The target is a DUF1937 domain-containing protein, or possibly one domain of it. Its binding site spans one face of a helix, neighboring loops and strands that include the end of the chain.

Target sequence: MIYLACPYSHDDKRVRIYRFNEVNKVASELMYLGEMVFSPISHSHPIAEAGGLPLDFDYWKTFDEWFIRRCDRIVVLKLPGWRESKGVKREIEIARNFGKDIEWM

Starting binder: LRRRRRGGGGEGRRALEKLRQAVRRLLRYMLKYLSNRELPKEELKELLEKVKEIKKAIKELAKYMPSEQVRMLLRVIERMEDRVKEAL

A model of the two together, with the target as the first chain:
Amino acid sequence: MIYLACPYSHDDKRVRIYRFNEVNKVASELMYLGEMVFSPISHSHPIAEAGGLPLDFDYWKTFDEWFIRRCDRIVVLKLPGWRESKGVKREIEIARNFGKDIEWM
Amino acid sequence: LRRRRRGGGGEGRRALEKLRQAVRRLLRYMLKYLSNRELPKEELKELLEKVKEIKKAIKELAKYMPSEQVRMLLRVIERMEDRVKEAL
Repeated sequence: MIYLACPYSHDDKRVRIYRFNEVNKVASELMYLGEMVFSPISHSHPIAEAGGLPLDFDYWKTFDEWFIRRCDRIVVLKLPGWRESKGVKREIEIARNFGKDIEWM
Repeated sequence: LRRRRRGGGGEGRRALEKLRQAVRRLLRYMLKYLSNRELPKEELKELLEKVKEIKKAIKELAKYMPSEQVRMLLRVIERMEDRVKEAL
């Protein structure tokens, strides 16, 4: 199973929505090609909006770690700003600590 | 004389499935090996030629069978092409 990491957090809501839409497209593409995918942003974004939950990585960290531990590998979606994403950096660190393969697309 | 069937449903779906499987195999290869940046330039050039060949086949299918699935394959192969070019 793939954990599909993607930059998300940004002061501009339009950037967050763009990133959410892009990762949904990539998750759909991977699933169409036969991959088992967990996309944390595809999961957390609509739930957070429905319940007014925080959007920051620290709030979701324990949940995301639980899924990283159960995935075979993390795949980082290299959208603009991915190198500067604190969330992606921490997900990569967590994946390394669990000995998970780290791949980029 | 038997009437020729118009190409479309069956032939297009078989061509789409062949391309889907080719893209799937290529994606799995690239995710495993290109992420580690271990490939020699000669192998990257060969990979780029394979990616371009598959992209051309997808574009040709799109002329006969435009569909969301064909557009999805095109987005995937274009993303793969960009990643190979970045590695070169």

On the target, the helix presents Val26, Ser28, Glu29, Tyr32 and Leu33, the loops Glu35 and Lys78, and the strands Arg73, Glu103, Trp104 and Met105. The binder meets them mainly with its first and third helices. All structures and outcomes here are computed, and none has been tested by experiment. Substitutions are always in the binder, and the residues they touch are the target's. Each variant is built on the incumbent, the best design so far.

The first variant changes serine 35 to glycine, glutamine 69 to aspartate and valine 76 to isoleucine. The serine contacts target Glu103 and Trp104, the glutamine Tyr32, and the valine Glu29 and Leu33. Together the substitutions boost predicted binding, and all are kept. Asp69 adds a hydrogen bond to Tyr32, Ile76 offers more hydrophobic surface to the same partners, and Gly35 only grazes Trp104. A better fit against the target helix may explain the gain.

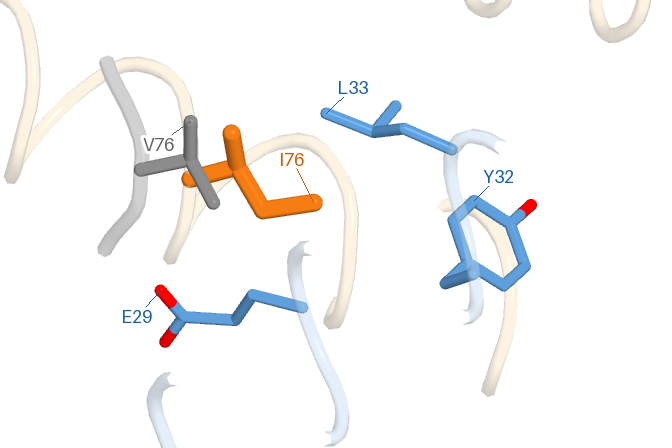
Valine 76 to isoleucine near target Glu29, Tyr32 and Leu33, with the old side chain gray, the new one orange and target residues blue. In every panel, a dashed line is a polar contact in that particular model; the description keeps to bonds found in a majority of the models.

Next come leucine 27 to arginine, leucine 31 to tyrosine, methionine 72 to lysine and arginine 75 to tryptophan. The leucines lie against target Leu33, Glu103 and Met105, the methionine covers Glu29 and Tyr32, and the arginine pairs with Glu29. This variant should bind far less tightly than the incumbent. Arg27 reaches Glu103 but sits near the like-charged target Arg73, and Tyr31 rests on Trp104 and Met105. Glu29 loses a salt bridge and much of its packing, a plausible cost.

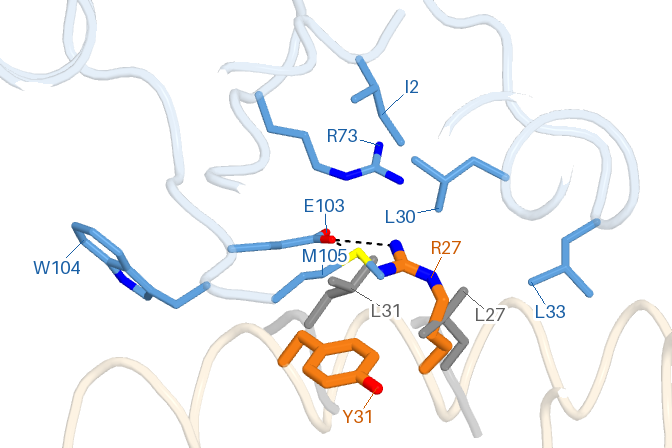
Leucine 31 to tyrosine and leucine 27 to arginine, with target Leu30, Arg73, Glu103, Trp104 and Met105.

Another variant takes leucine 16 to proline, leucine 27 to phenylalanine and leucine 31 to alanine. These leucines respectively brush target Tyr32, touch Leu33, and cover Glu103 and Met105. Predicted recognition of the target is much poorer. Phe27 gains hydrophobic contacts, but Ala31 has only a backbone hydrogen bond to Trp104, and Pro16 may distort the first helix.

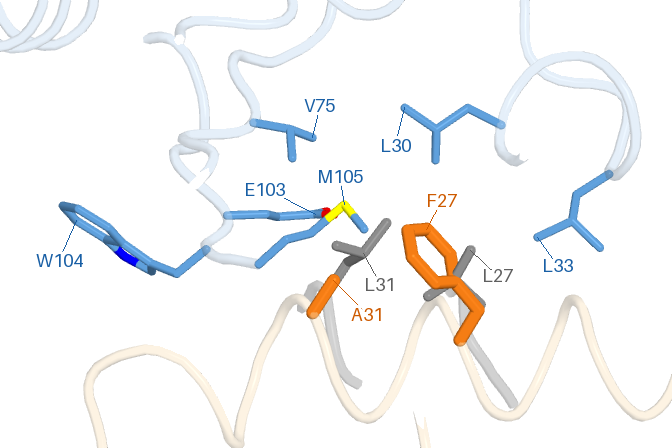
Leucine 31 to alanine and leucine 27 to phenylalanine, with target Leu30, Leu33, Glu103 and Met105.

Leucine 31 to serine is then combined with asparagine 36 to aspartate, isoleucine 58 to valine and arginine 83 to isoleucine. The leucine touches target Glu103 and Met105, the arginine touches Met105, and the others have no steady contact. Modelled binding is better, and all four carry forward. Ser31 hydrogen-bonds to Glu103 and, backbone to backbone, to Trp104. Asp36 meets Trp104, Ile83 stays on Met105, and Val58 remains off the interface. A small hydroxyl side chain probably suits this strand, though its share of the gain is not isolated.

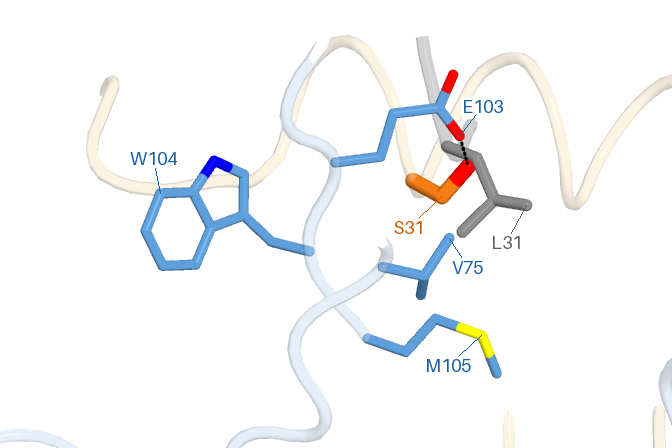
Leucine 31 to serine beside target Glu103, Trp104 and Met105.

The next substitutions are valine 23 to alanine, arginine 28 to phenylalanine and arginine 79 to glutamine. The valine touches target Leu33, Arg28 lies against Arg73, and Arg79 contacts Val26 and pairs with Glu29. The binder is predicted to grip far worse. No reliable pose emerges, so lost packing and lost charge pairing are only candidate causes.

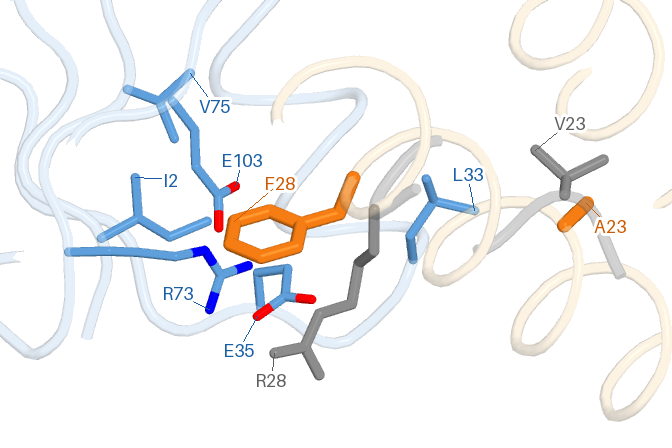
Arginine 28 to phenylalanine and valine 23 to alanine, laid onto the earlier pose near target Leu33, Glu35, Arg73 and Glu103.

Arginine 24 to tyrosine comes with leucine 73 to glutamine, arginine 79 to lysine and isoleucine 83 to serine. The arginines form salt bridges with target Glu35 and Glu29, the leucine rests on Tyr32, and the isoleucine on Met105. The computed effect is strongly unfavorable. The binder's placement becomes uncertain, perhaps because two hydrophobic contacts turn polar while the partner for Glu35 disappears.

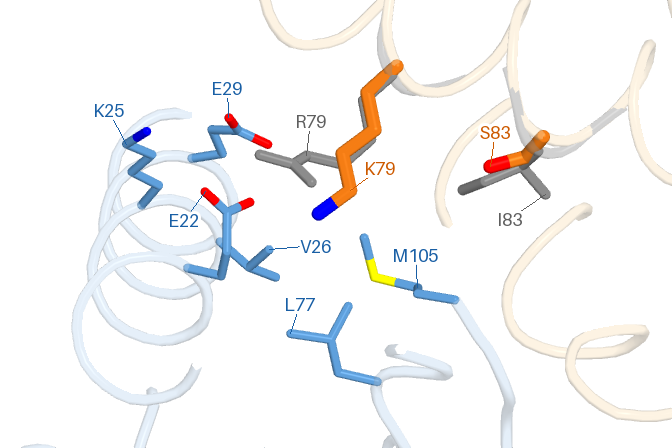
Arginine 79 to lysine and isoleucine 83 to serine, laid onto the earlier pose near target Val26, Glu29 and Met105.

A pair follows, arginine 24 to methionine and leucine 73 to threonine. The arginine contacts target Leu33 and Glu35, and the leucine Tyr32. These sharply reduce predicted binding. Met24 keeps Leu33 but cannot form the salt bridge, while Thr73 trades packing on Tyr32 for a hydrogen bond. Either loss could be responsible.

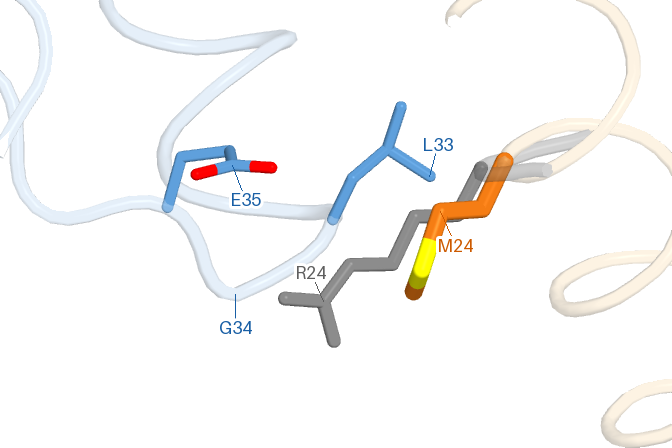
Arginine 24 to methionine beside target Leu33, Gly34 and Glu35.

The next variant has leucine 27 to aspartate, arginine 28 to tryptophan, lysine 32 to valine and isoleucine 83 to phenylalanine. The leucine and isoleucine both touch target Met105, the arginine Arg73, and the lysine Glu103. It should bind much less tightly, and it yields no dependable pose. Placing a carboxylate in a hydrophobic patch while removing positive charges near Glu103 is a likely problem.

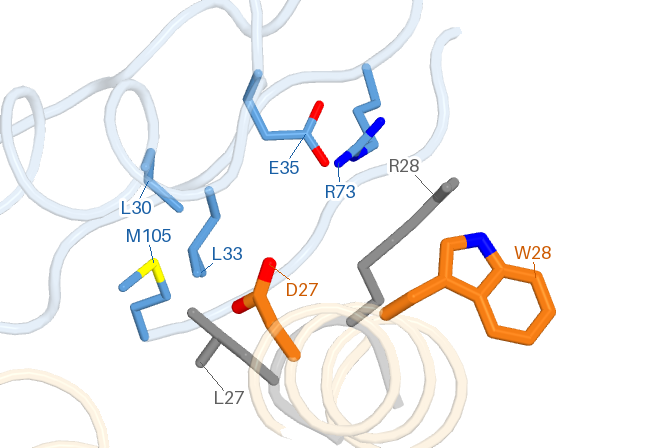
Leucine 27 to aspartate and arginine 28 to tryptophan, with target Leu30, Leu33, Glu35, Arg73 and Met105.

Serine 31 to alanine joins methionine 72 to phenylalanine and arginine 75 to glutamine. The serine bonds to target Glu103 and Trp104, the methionine covers Glu29 and Tyr32, and the arginine bonds to Ser28 and Glu29. Modelled recognition is far poorer. Ala31 retains only the backbone bond, Phe72 spreads onto Ser28, and Gln75 loses contact. Binder Asp69 also loses its hydrogen bond to Tyr32, suggesting that the bulkier ring may unsettle the third helix.

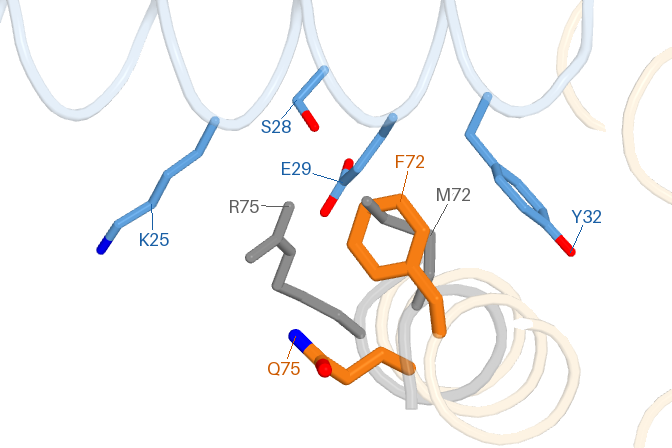
Methionine 72 to phenylalanine and arginine 75 to glutamine, with target Ser28, Glu29 and Tyr32.

Leucine 34 to valine is paired with glutamate 78 to aspartate. The leucine, in a loop, only brushes target Lys78, and the glutamate has no steady contact. Predicted binding is better, and both are kept. Neither new residue holds a contact, so the interface does not explain the gain.

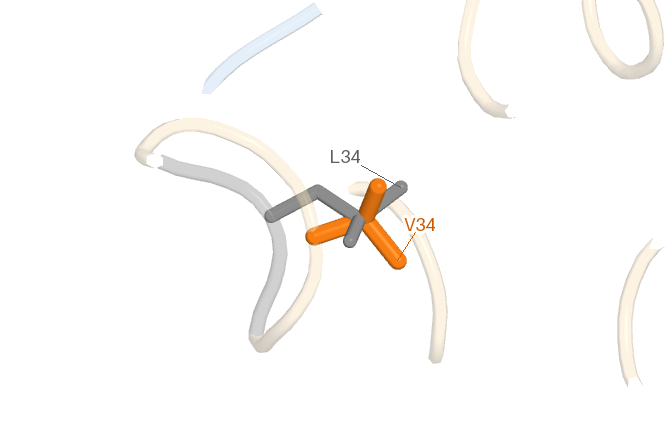
Leucine 34 to valine, with no target residue close enough to draw.

Then come arginine 24 to tryptophan, lysine 32 to leucine and methionine 72 to leucine. The arginine contacts target Leu33 and Glu35, the lysine Glu103, and the methionine Glu29 and Tyr32. The expected grip is far worse. Trp24 keeps both partners, with a hydrogen bond replacing the salt bridge, and Leu32 still touches Glu103. Leu72 loses Glu29, and binder Leu73 leaves Tyr32. Less positive charge and looser packing may both contribute.

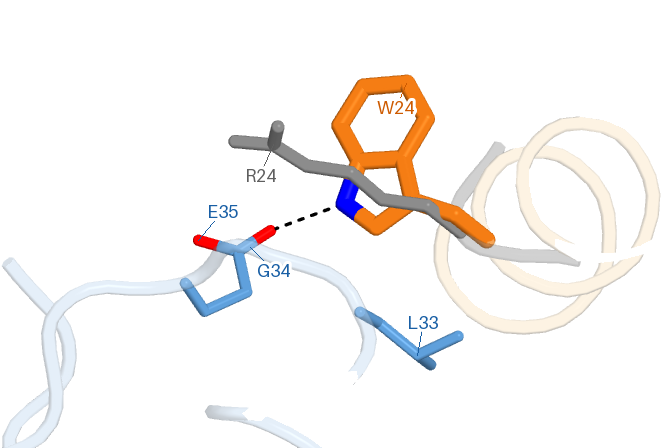
Arginine 24 to tryptophan beside target Leu33, Gly34 and Glu35.

Another variant carries arginine 20 to lysine, lysine 55 to arginine and lysine 56 to glutamate. Only the arginine touches the target, hydrogen-bonding to Tyr32 and lying against it and Leu33. The computed effect is essentially null, and the incumbent stays. Lys20 still rests on Tyr32 and bonds to its backbone, which apparently suffices. The other two remain off the interface.

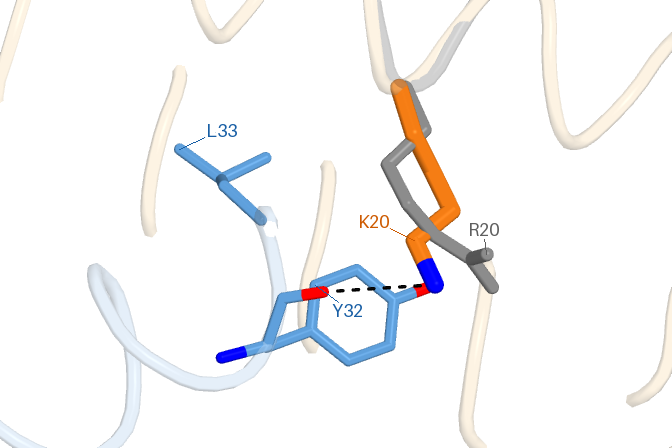
Arginine 20 to lysine beside target Tyr32 and Leu33.

Glutamate 38 to proline, lysine 41 to glutamate and methionine 80 to leucine all replace residues without steady target contacts. Together they reduce predicted binding. The replacements make no contacts either, and binder Leu27 even gains packing on Leu30 and Leu33, so the contacts leave this decline unexplained.

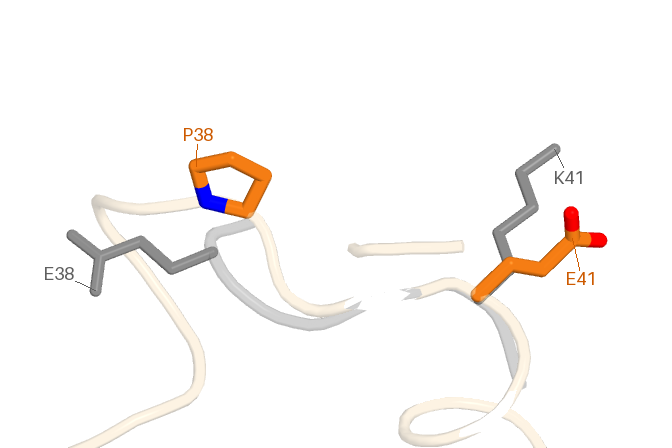
Glutamate 38 to proline and lysine 41 to glutamate, with no target residue close enough to draw.

Serine 31 to threonine comes with leucine 39 to alanine and arginine 75 to glutamine. The serine bonds to target Glu103 and Trp104, the arginine to Ser28 and Glu29, and the leucine has no steady partner. This variant should bind about as well as the incumbent, which stays. Thr31 preserves both bonds and adds packing on Trp104 and Met105. Gln75 now hydrogen-bonds to Glu29, suggesting that a neutral donor can serve here if it stays engaged.

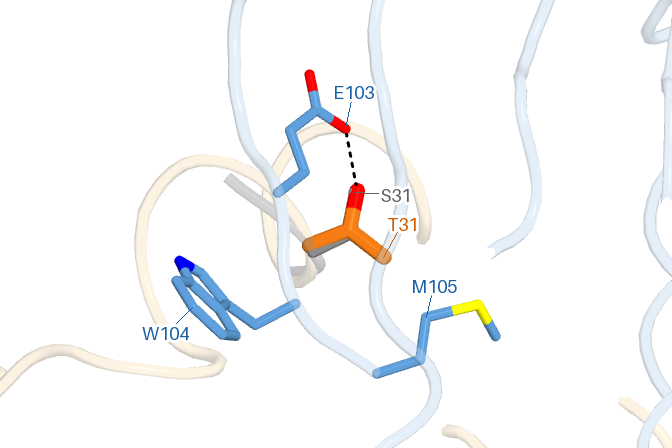
Serine 31 to threonine beside target Glu103, Trp104 and Met105.

The next set is serine 31 to phenylalanine, lysine 32 to tyrosine, aspartate 69 to isoleucine and arginine 75 to serine. The serine and lysine meet target Glu103, the aspartate bonds to Tyr32, and the arginine to Ser28 and Glu29. Predicted recognition is much poorer, with no trustworthy pose. The two rings may crowd the strand while polar contacts to the helix are stripped away.

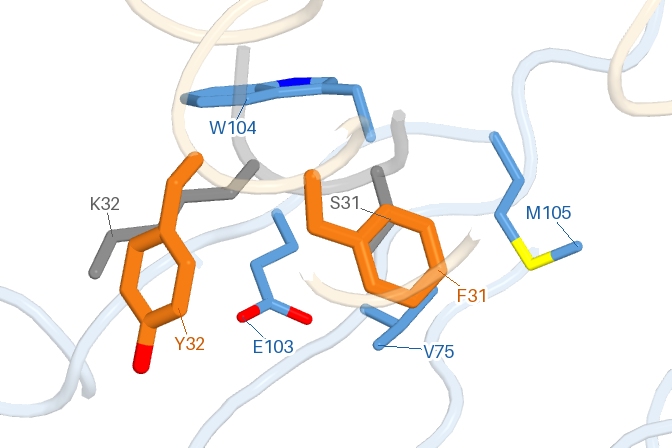
Serine 31 to phenylalanine and lysine 32 to tyrosine, with target Glu103, Trp104 and Met105.

Leucine 27 to methionine accompanies aspartate 69 to proline and arginine 75 to lysine. The leucine touches target Met105, the aspartate Tyr32, and the arginine Ser28 and Glu29. Modelled binding is far worse. Met27 adds Leu33 and Pro69 bonds to Tyr32 through its backbone, but Lys75 makes no steady contact. Positive charge alone seems insufficient there, and the proline may also strain the helix.

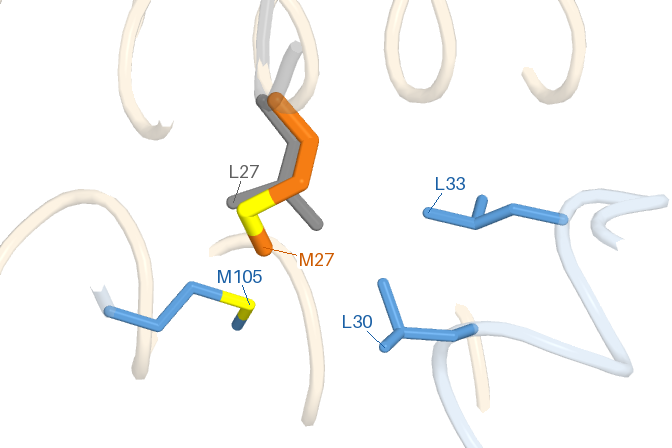
Leucine 27 to methionine, with target Leu30, Leu33 and Met105.

Arginine 28 to aspartate is tried with leucine 73 to phenylalanine. The arginine pairs with target Glu103 while lying near the like-charged Arg73, and the leucine rests on Tyr32. The predicted grip is worse. Asp28 pairs with Arg73 but gives up Glu103 and approaches Glu35, so the reversal may simply relocate the repulsion. Phe73, still on Tyr32, could share the blame.

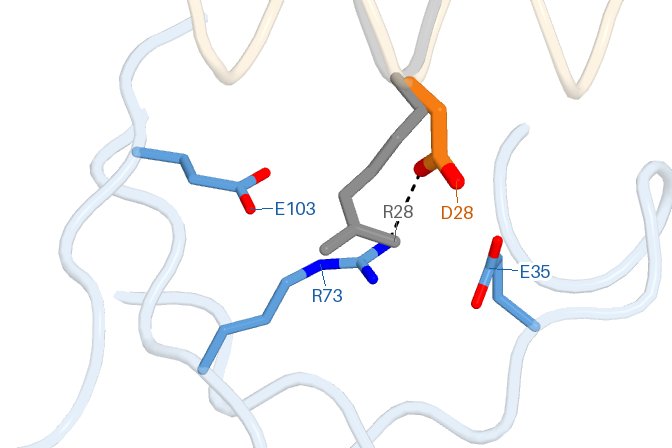
Arginine 28 to aspartate among target Glu35, Arg73 and Glu103.

Arginine 20 to methionine is combined with arginine 24 to tryptophan. Both arginines touch target Leu33, with Arg20 also bonding to Tyr32 and Arg24 pairing with Glu35. The computed effect is unfavorable. Met20 only rests on Tyr32, and Trp24 contacts Leu33 and hydrogen-bonds to Glu35. Packing apparently does not make up for the lost polar interactions.

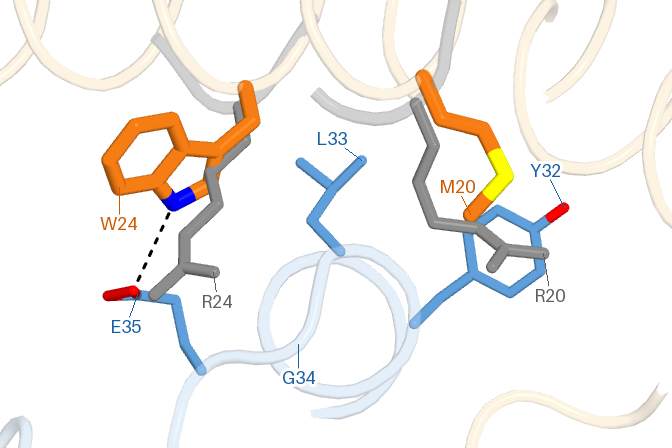
Arginine 24 to tryptophan and arginine 20 to methionine, with target Tyr32, Leu33 and Glu35.

The best design carries Ser31, Val34, Gly35, Asp36, Val58, Asp69, Ile76, Asp78 and Ile83. It is predicted to bind far better than the starting binder, with a confidently modelled interface.

Final binder: LRRRRRGGGGEGRRALEKLRQAVRRLLRYMSKYVGDRELPKEELKELLEKVKEIKKAVKELAKYMPSEDVRMLLRIIDRMEDIVKEAL

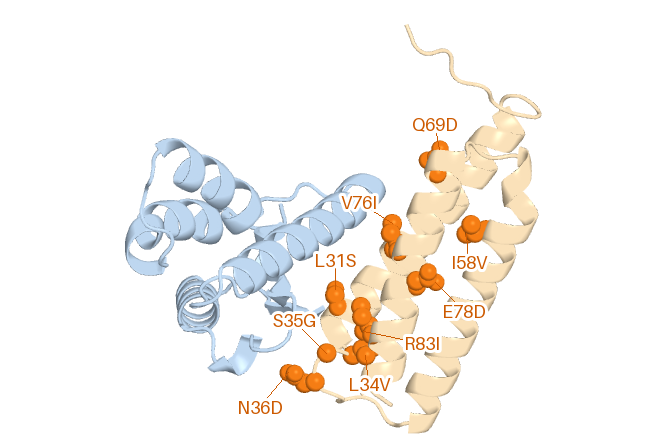
The final complex, with the target pale blue, the binder pale orange and side chains that differ from the start as orange spheres.

The predictions favor hydrophobic cover for target Tyr32, Leu33 and Met105, supplied by binder Val23, Leu27, Met72, Leu73 and Ile76. Around it they favor hydrogen bonds to Tyr32 from binder Asp69 and from arginine or lysine at 20. The target's glutamates are best met by binder arginines, with Arg24 at Glu35, Arg28 at Glu103, and Arg75 and Arg79 at Glu29, though glutamine can serve at 75. Binder position 31 suits serine or threonine, which bond to Glu103 while the backbone pairs with Trp104.

The predictions argue against aromatic residues at binder positions 28 and 31, charges at 27, polar residues at 73, prolines within the contacting helices and the loss of Arg24. Because every variant combines substitutions, these preferences are inferences rather than isolated effects.